# A minibinder for a gamma-glutamylcyclotransferase family protein

The surface this binder covers combines helical residues, a hydrophobic loop and strands rich in lysine and arginine. It belongs to a gamma-glutamylcyclotransferase family protein from Nautiliaceae, and the 90-residue minibinder meets it mainly with strands of its own. All structures and shifts in binding here come from computation, not measurement.

Target sequence: MTVFVYGSLKQNKKLHDFLKNAEFLGKAVTCKKYPLILSPSGWYPYLLNIPNTGFNIKGEVYKINYNLLKKLDRLEEVPFYYKRKRICVKINSKSISAWVYFYAGNKKFLVKDLIEEF

Starting binder: QSVLDEIEEPDEKRMAAAMVAILEEQGITDPEFTEADFEYDEDDPNTSYLSIYLDFEGEPYLIMGQATGNRLDAELTSRAGIQSFTVELN

Computed backbone of the complex, before any changes:
């Protein structure tokens, strides 16, 4: 199974150690546009499950096993704070399906506050 | 109409039925199923995964299952914590 990460789990970010033993498959972008915004503190981003708004989000793809998926679900407080869903992402022009963690709540945003990459 | 009623894949159907039975044993009857995500393991053709999101009495739940052959291992996540189950499919 495969995960797309766009925030604190990315290389050189605060939580990357959770993926230190996972196989890095490459840098990727989402096939559809999504709104990505910073938390009020700026310490982590929210990805909103509102397709066709914002940018094709830049991130990273890792191969993971089921045990690591369960650990990531606990880290992301699924299903309460985040929900994961499989989406289309592109690595080197190749489309694959990967798990991504969407913010589970509703969040208002201004278009000027949308970012492409954290 | 439930997102589970739209399932056409036989392997997904039998996993979903077993996972719904687990929910019923826990007193979660007739919930609102909001999402179901099924995939085969890319390395083991006998292993598959199903995640089902549901709302019951105003609370969100996730039940996730791993099937290997006729063995299902499931986890139910709620605000009360995580419960694990092992059942035989069919």
């Amino acid at each position: 199974m495969t995960v797309f990460v766009y925030g604190s789990l990315k290389q050189n970010k605060k939580l990357h150690d959770f993926l230190k033993n996972a196989e890095f498959l490459g840098k990727a972008v989402t096939c559809k546009k999504y709104p990505l915004i910073l938390s009020p503190s700026g310490w982590y981003p929210y990805l909103l499950n509102i397709p066709n708004t914002g940018f094709n989000i830049k991130g990273e793809v890792y191969k993971i096993n089921y045990n690591l998926l369960k650990k990531l679900d606990r880290l992301e407080e699924v299903p309460f704070y985040y929900k994961r869903k499989r989406i289309c992402v592109k690595i080197n022009s190749k489309s694959i399906s990967a798990w991504v963690y969407f913010y589970a709540g509703n969040k208002k945003f201004l278009v000027k506050d949308l970012i492409e990459e954290f | 109409q439930s997102v589970l009623d739209e399932i056409e894949e036989p392997d997904e159907k039998r996993m979903a039925a077993a996972m719904v039975a687990i929910l019923e044993e826990q007193g979660i009857t007739d919930p609102e199923f909001t999402e179901a995500d099924f995939e085969y393991d890319e390395d083991d053709p006998n292993t598959s995964y199903l995640s089902i999101y549901l709302d019951f009495e105003g609370e969100p739940y996730l039940i996730m299952g791993q099937a290997t052959g006729n063995r299902l291992d499931a986890e139910l996540t709620s605000r009360a914590g995580i419960q694990s189950f092992t059942v035989e499919l069919n």

Every substitution is in the binder, and each variant is compared with the baseline, the best design so far.

## The charged contacts and the hydrophobic loop

Q: What does Ile82→Val do in strand 5?

A: Predicted binding hardly changes, so the baseline stands. Isoleucine rests against target Arg74, while the shorter valine only grazes it, suggesting that this packing contributes little.

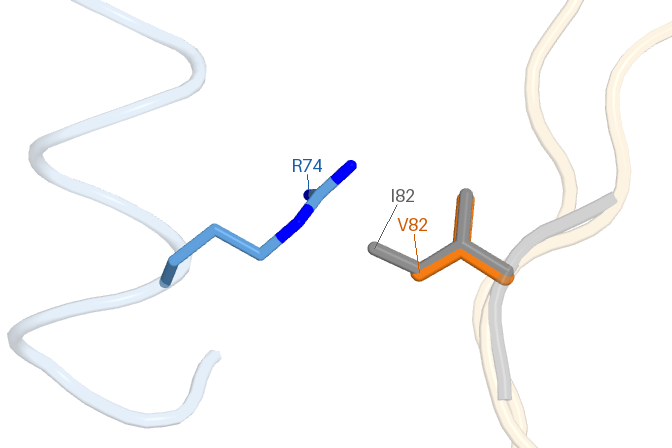
Ile82→Val beside target Arg74, with the old side chain gray, the new one orange and the target blue. Only one of the repeated predictions is pictured each time, with dashes for its possible hydrogen bonds; some don't hold up in repeat predictions, and the text doesn't count them.

Q: How does the loop substitution Asp43→Ser fare?

A: The modelled interaction stays about level, and Asp43 remains. Serine gives up the salt bridge to target Lys63. Ion pairs often gain little over their interactions with water, which may apply here.

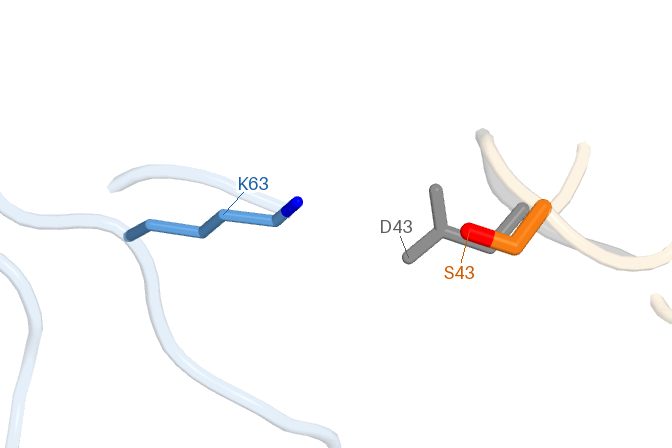
Asp43→Ser with target Lys63.

Q: What follows from Pro60→Arg in strand 3?

A: It is predicted to weaken binding and is dropped. Proline lies against target Phe80. Arginine instead contacts target Pro79 and hydrogen-bonds to its backbone, but brings positive charge near target Lys83. Binder Thr77 also loses Phe80, so repulsion and lost packing may both contribute.

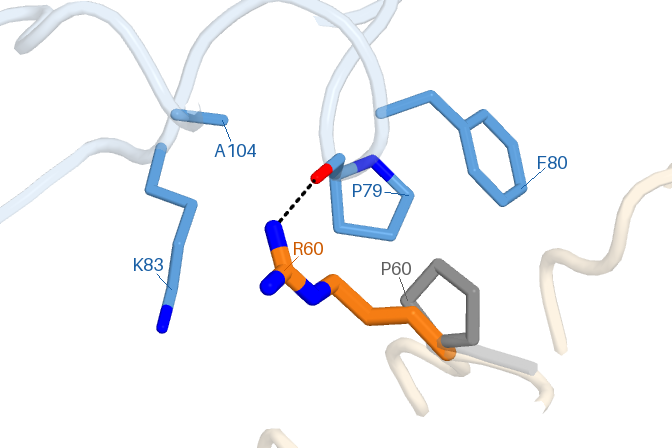
Pro60→Arg with target Pro79, Phe80 and Lys83.

Q: Does Glu35→Asp in strand 1 make a difference?

A: Expected binding is much the same, and the baseline holds. Aspartate keeps the contact with target Lys85 and adds a salt bridge to it, as does binder Asp37. These extra ion pairs bring no evident benefit.

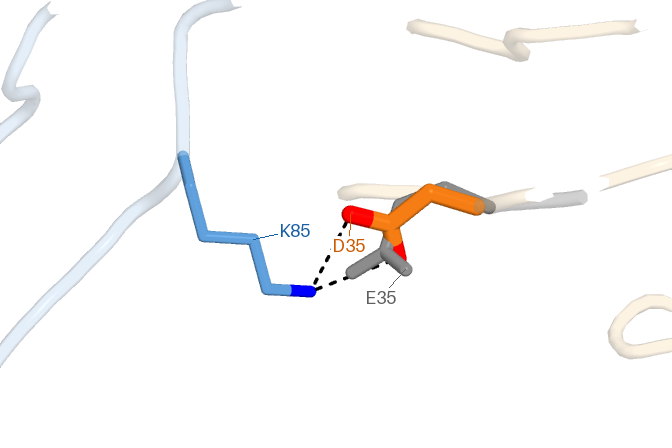
Glu35→Asp with target Lys85.

Q: What about Glu39→Leu, further along that strand?

A: This variant is expected to be a stronger binder and becomes the baseline. Leucine still leans on target Arg86, though it loses glutamate's salt bridge there and its hydrogen bond to target Trp99. Binder Asp37 now packs against Arg86 and pairs with its charge. Perhaps one acid serves this arginine better than two crowded near it.

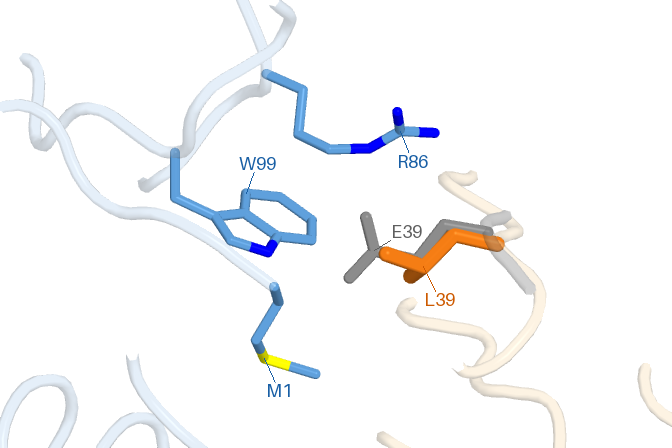
Glu39→Leu with target Met1, Arg86 and Trp99.

Q: With Leu39 in place, what does the loop substitution Arg79→Val do?

A: It leaves predicted binding about even and is not adopted. Both side chains lie against target Phe80, so that contact seems not to need arginine's charge or length.

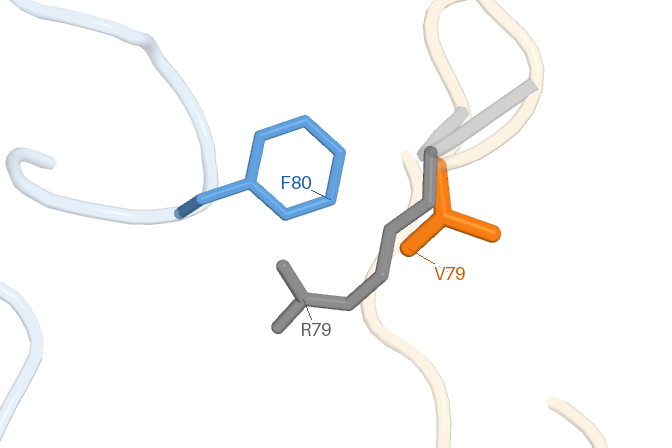
Arg79→Val with target Phe80.

Q: And Leu62→Val in strand 3?

A: The modelled interaction gets weaker, so leucine stays. Both residues touch target Pro79, and the contacts alone do not explain the difference. The longer leucine may fit more snugly.

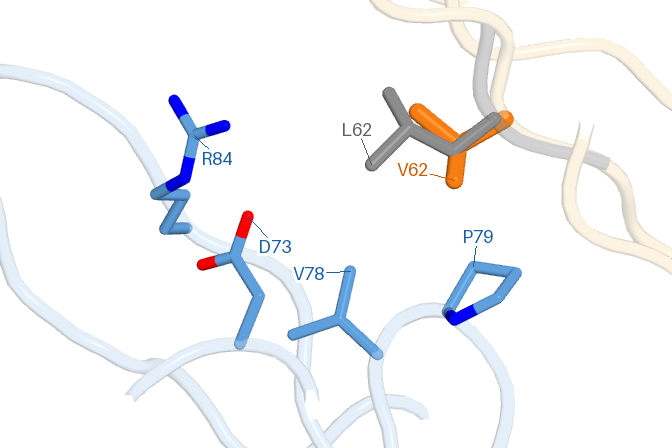
Leu62→Val with target Asp73, Val78, Pro79 and Arg84.

Q: What comes of Asp37→Trp in strand 1?

A: No clear change in binding is predicted, and Asp37 stays. Tryptophan spreads across target Lys85, Arg86 and Trp99, and binder Leu39 gains contact with Trp99. However, the salt bridge to Arg86 disappears, along with binder Phe38's backbone hydrogen bond to it and binder Glu42's salt bridge to target Lys63. Gains and losses plausibly cancel.

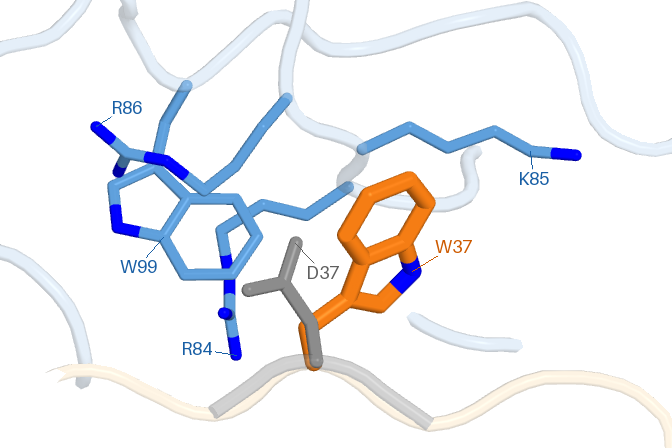
Asp37→Trp with target Arg84, Lys85, Arg86 and Trp99.

## The helical face and its neighbouring loop

Q: How does Glu35→Met/Phe38→Tyr/Glu75→Asp/Ile82→Gln fare, across strands 1, 4 and 5?

A: Computed binding is similar, and none is carried forward. Met35 still touches target Lys85, and Tyr38 preserves the backbone hydrogen bond to target Arg86. Glu75 pairs with target Lys70 and Arg74 in the baseline, whereas Asp75 reaches only Lys70. Gln82 loses the packing against Arg74. Individual effects could be masking one another.

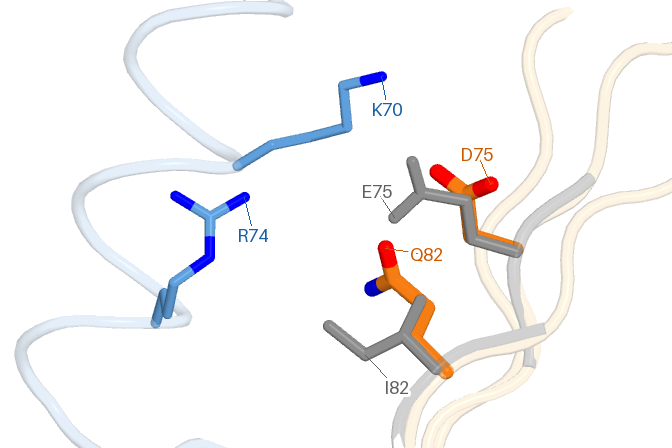
Glu75→Asp/Ile82→Gln with target Lys70 and Arg74.

Q: What happens with Arg79→Gly in the binder's loop?

A: The modelled interaction holds steady, and the baseline is unchanged. Glycine scarcely reaches target Phe80. Taken with the valine variant, this suggests the side chain is dispensable.

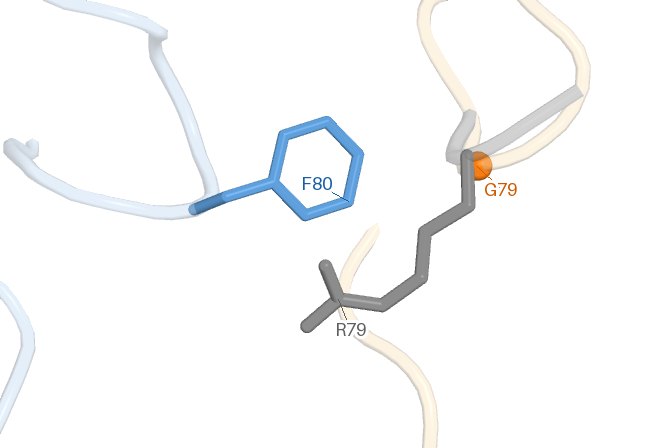
Arg79→Gly with target Phe80.

Q: What is the effect of Met64→Thr in strand 3?

A: It is predicted to strengthen binding and joins Leu39 in the baseline. Methionine lies against target Tyr66 and Lys70, while threonine hydrogen-bonds to Tyr66. A compact hydroxyl-bearing residue may suit this partly polar helical surface better than a long, flexible nonpolar one.

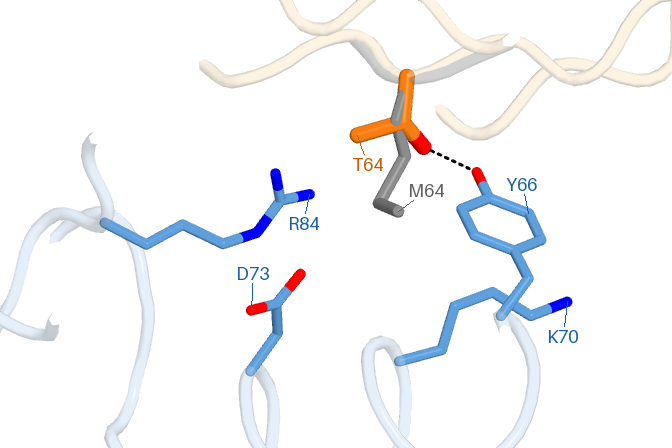
Met64→Thr with target Tyr66, Lys70, Asp73 and Arg84.

Q: How about Thr77→Lys in strand 4?

A: A weaker binder is expected, so threonine is retained. Lysine forms a salt bridge with target Asp73 but abandons target Pro79 and Phe80, and binder Ile82 loses target Arg74. The new ion pair apparently cannot repay the lost packing.

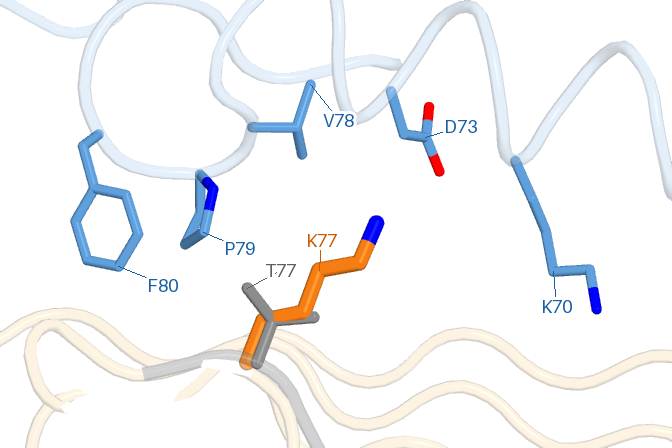
Thr77→Lys with target Asp73, Pro79 and Phe80.

## Where the target's loop meets its strands

Q: What does Asp37→Glu/Tyr53→Ala/Pro60→Ile/Ser78→Tyr do, across strands 1 to 4?

A: The modelled interaction gets far weaker, and the set is discarded. Tyr53 nestles against target Val78, Pro79 and Lys83 and hydrogen-bonds to the backbone of target Arg84, all of which alanine loses. Glu37 lets go of target Arg86, Ile60 touches target Pro79 instead of Phe80, and Tyr78, like serine, only brushes Phe80.

Elsewhere, binder Glu35 and Leu39 gain contacts, but binder Ser51, Thr64 and Glu75 lose their polar links to the target. Removing Tyr53 is a likely cause, though no variant isolates it.

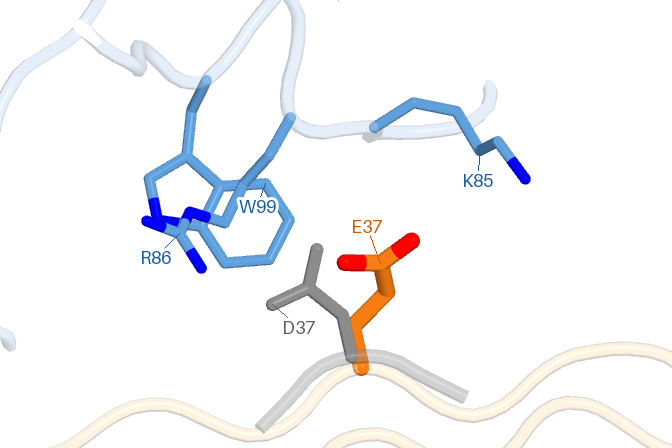
Asp37→Glu with target Lys85, Arg86 and Trp99.

Q: Does Ser78→Lys in strand 4 alter anything?

A: Predicted binding stays about where it was, so serine remains. Neither residue does more than skim target Phe80, which may explain the tolerance.

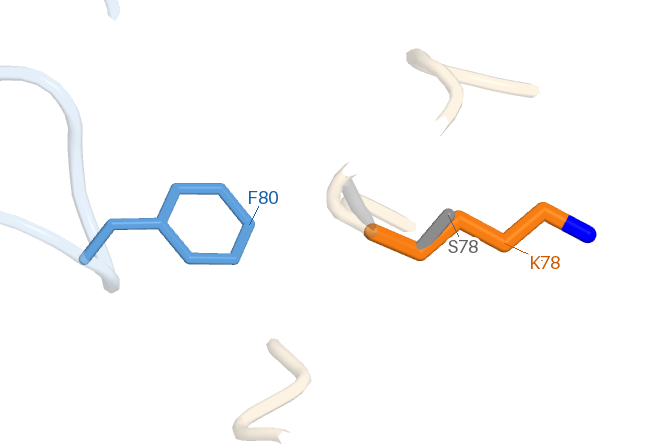
Ser78→Lys with target Phe80.

Q: What follows from Phe38→Trp/Asp43→Gln/Tyr53→Gln/Arg79→Phe, in strands 1 and 2 and the loops?

A: This is expected to be a much weaker binder and is set aside. It cannot be placed reliably on the target, so its contacts are unknown. Tyr53, which spans the target's loop and strand in the baseline, is again replaced, but the other substitutions may share responsibility.

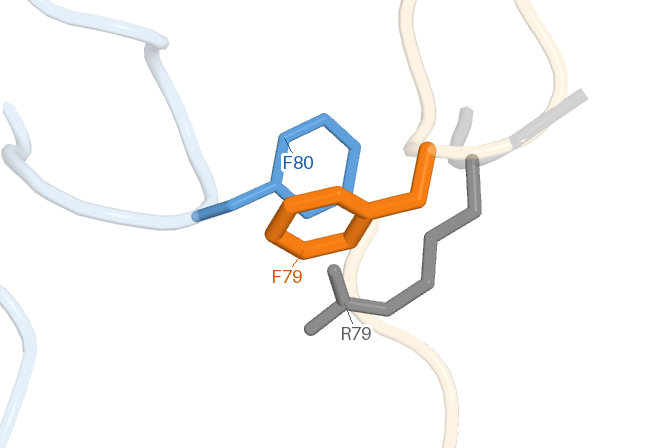
Arg79→Phe with target Phe80, the variant overlaid on the baseline's pose.

Q: How does Asp30→Asn/Glu35→Asp/Ser51→Thr/Ser84→Ala fare, in a loop and strands 1, 2 and 5?

A: The modelled interaction gets stronger, and all four enter the baseline. Thr51 keeps serine's hydrogen bond to target Arg84. Binder positions 30 and 84 have no lasting target contact before or after, Asp35 only grazes target Lys85, and binder Leu39 loses its packing against target Arg86. These contacts do not explain the gain. Threonine's preference for strands might help, but no substitution can be singled out.

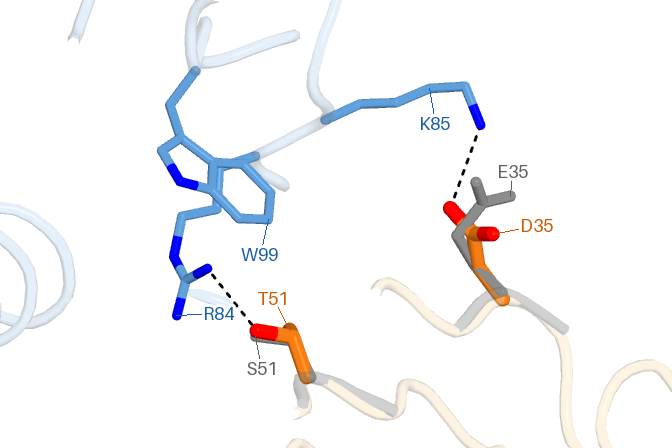
Ser51→Thr/Glu35→Asp with target Arg84, Lys85 and Trp99.

Q: What does Thr51→Glu do in strand 2?

A: It is predicted to weaken binding greatly, so Thr51 stays. Glutamate replaces the hydrogen bond to target Arg84 with a salt bridge and touches target Trp99, which looks favorable. Possibly the cost of fitting a longer, charged side chain here and stripping away its water outweighs those contacts.

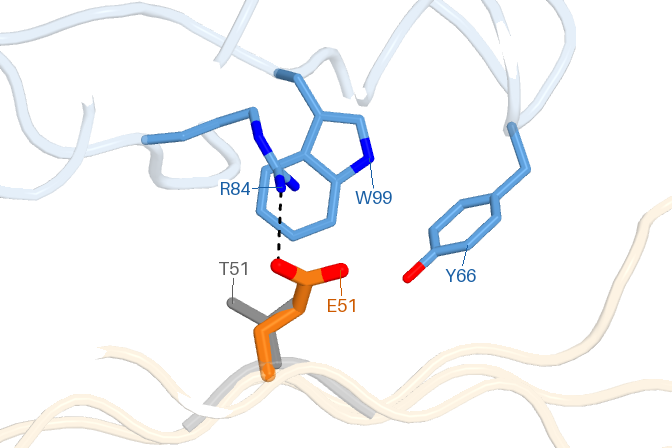
Thr51→Glu with target Tyr66, Arg84 and Trp99.

## The whole interface

The best design carries Asp30→Asn/Glu35→Asp/Glu39→Leu/Ser51→Thr/Met64→Thr/Ser84→Ala. It is expected to be a far stronger binder than the starting design, and its interface is modelled with confidence.

Final binder: QSVLDEIEEPDEKRMAAAMVAILEEQGITNPEFTDADFLYDEDDPNTSYLTIYLDFEGEPYLITGQATGNRLDAELTSRAGIQAFTVELN

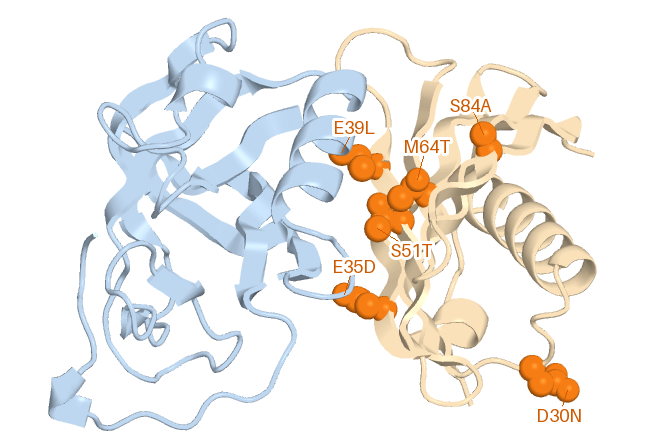
The final complex, with the target pale blue, the binder pale orange and side chains that differ from the start as orange spheres.

Around the target's Val78, Pro79 and Phe80, the predictions favor close, uncharged packing from binder Pro60, Leu62 and Thr77, and probably the aromatic Tyr53. They also favor small hydroxyl-bearing residues, with binder Thr51 facing target Arg84 and binder Thr64 facing target Tyr66. Near target Arg86, the preferred arrangement has leucine at binder position 39, with Asp37 supplying a salt bridge and Phe38 a backbone hydrogen bond.

Binder positions 35, 43, 78, 79 and 82 tolerate the single substitutions tried. The predictions argue against shortening Leu62 to valine, against combinations that remove Tyr53, and against long charged side chains at 51, 60 or 77, even when these offer a new salt bridge or hydrogen bond.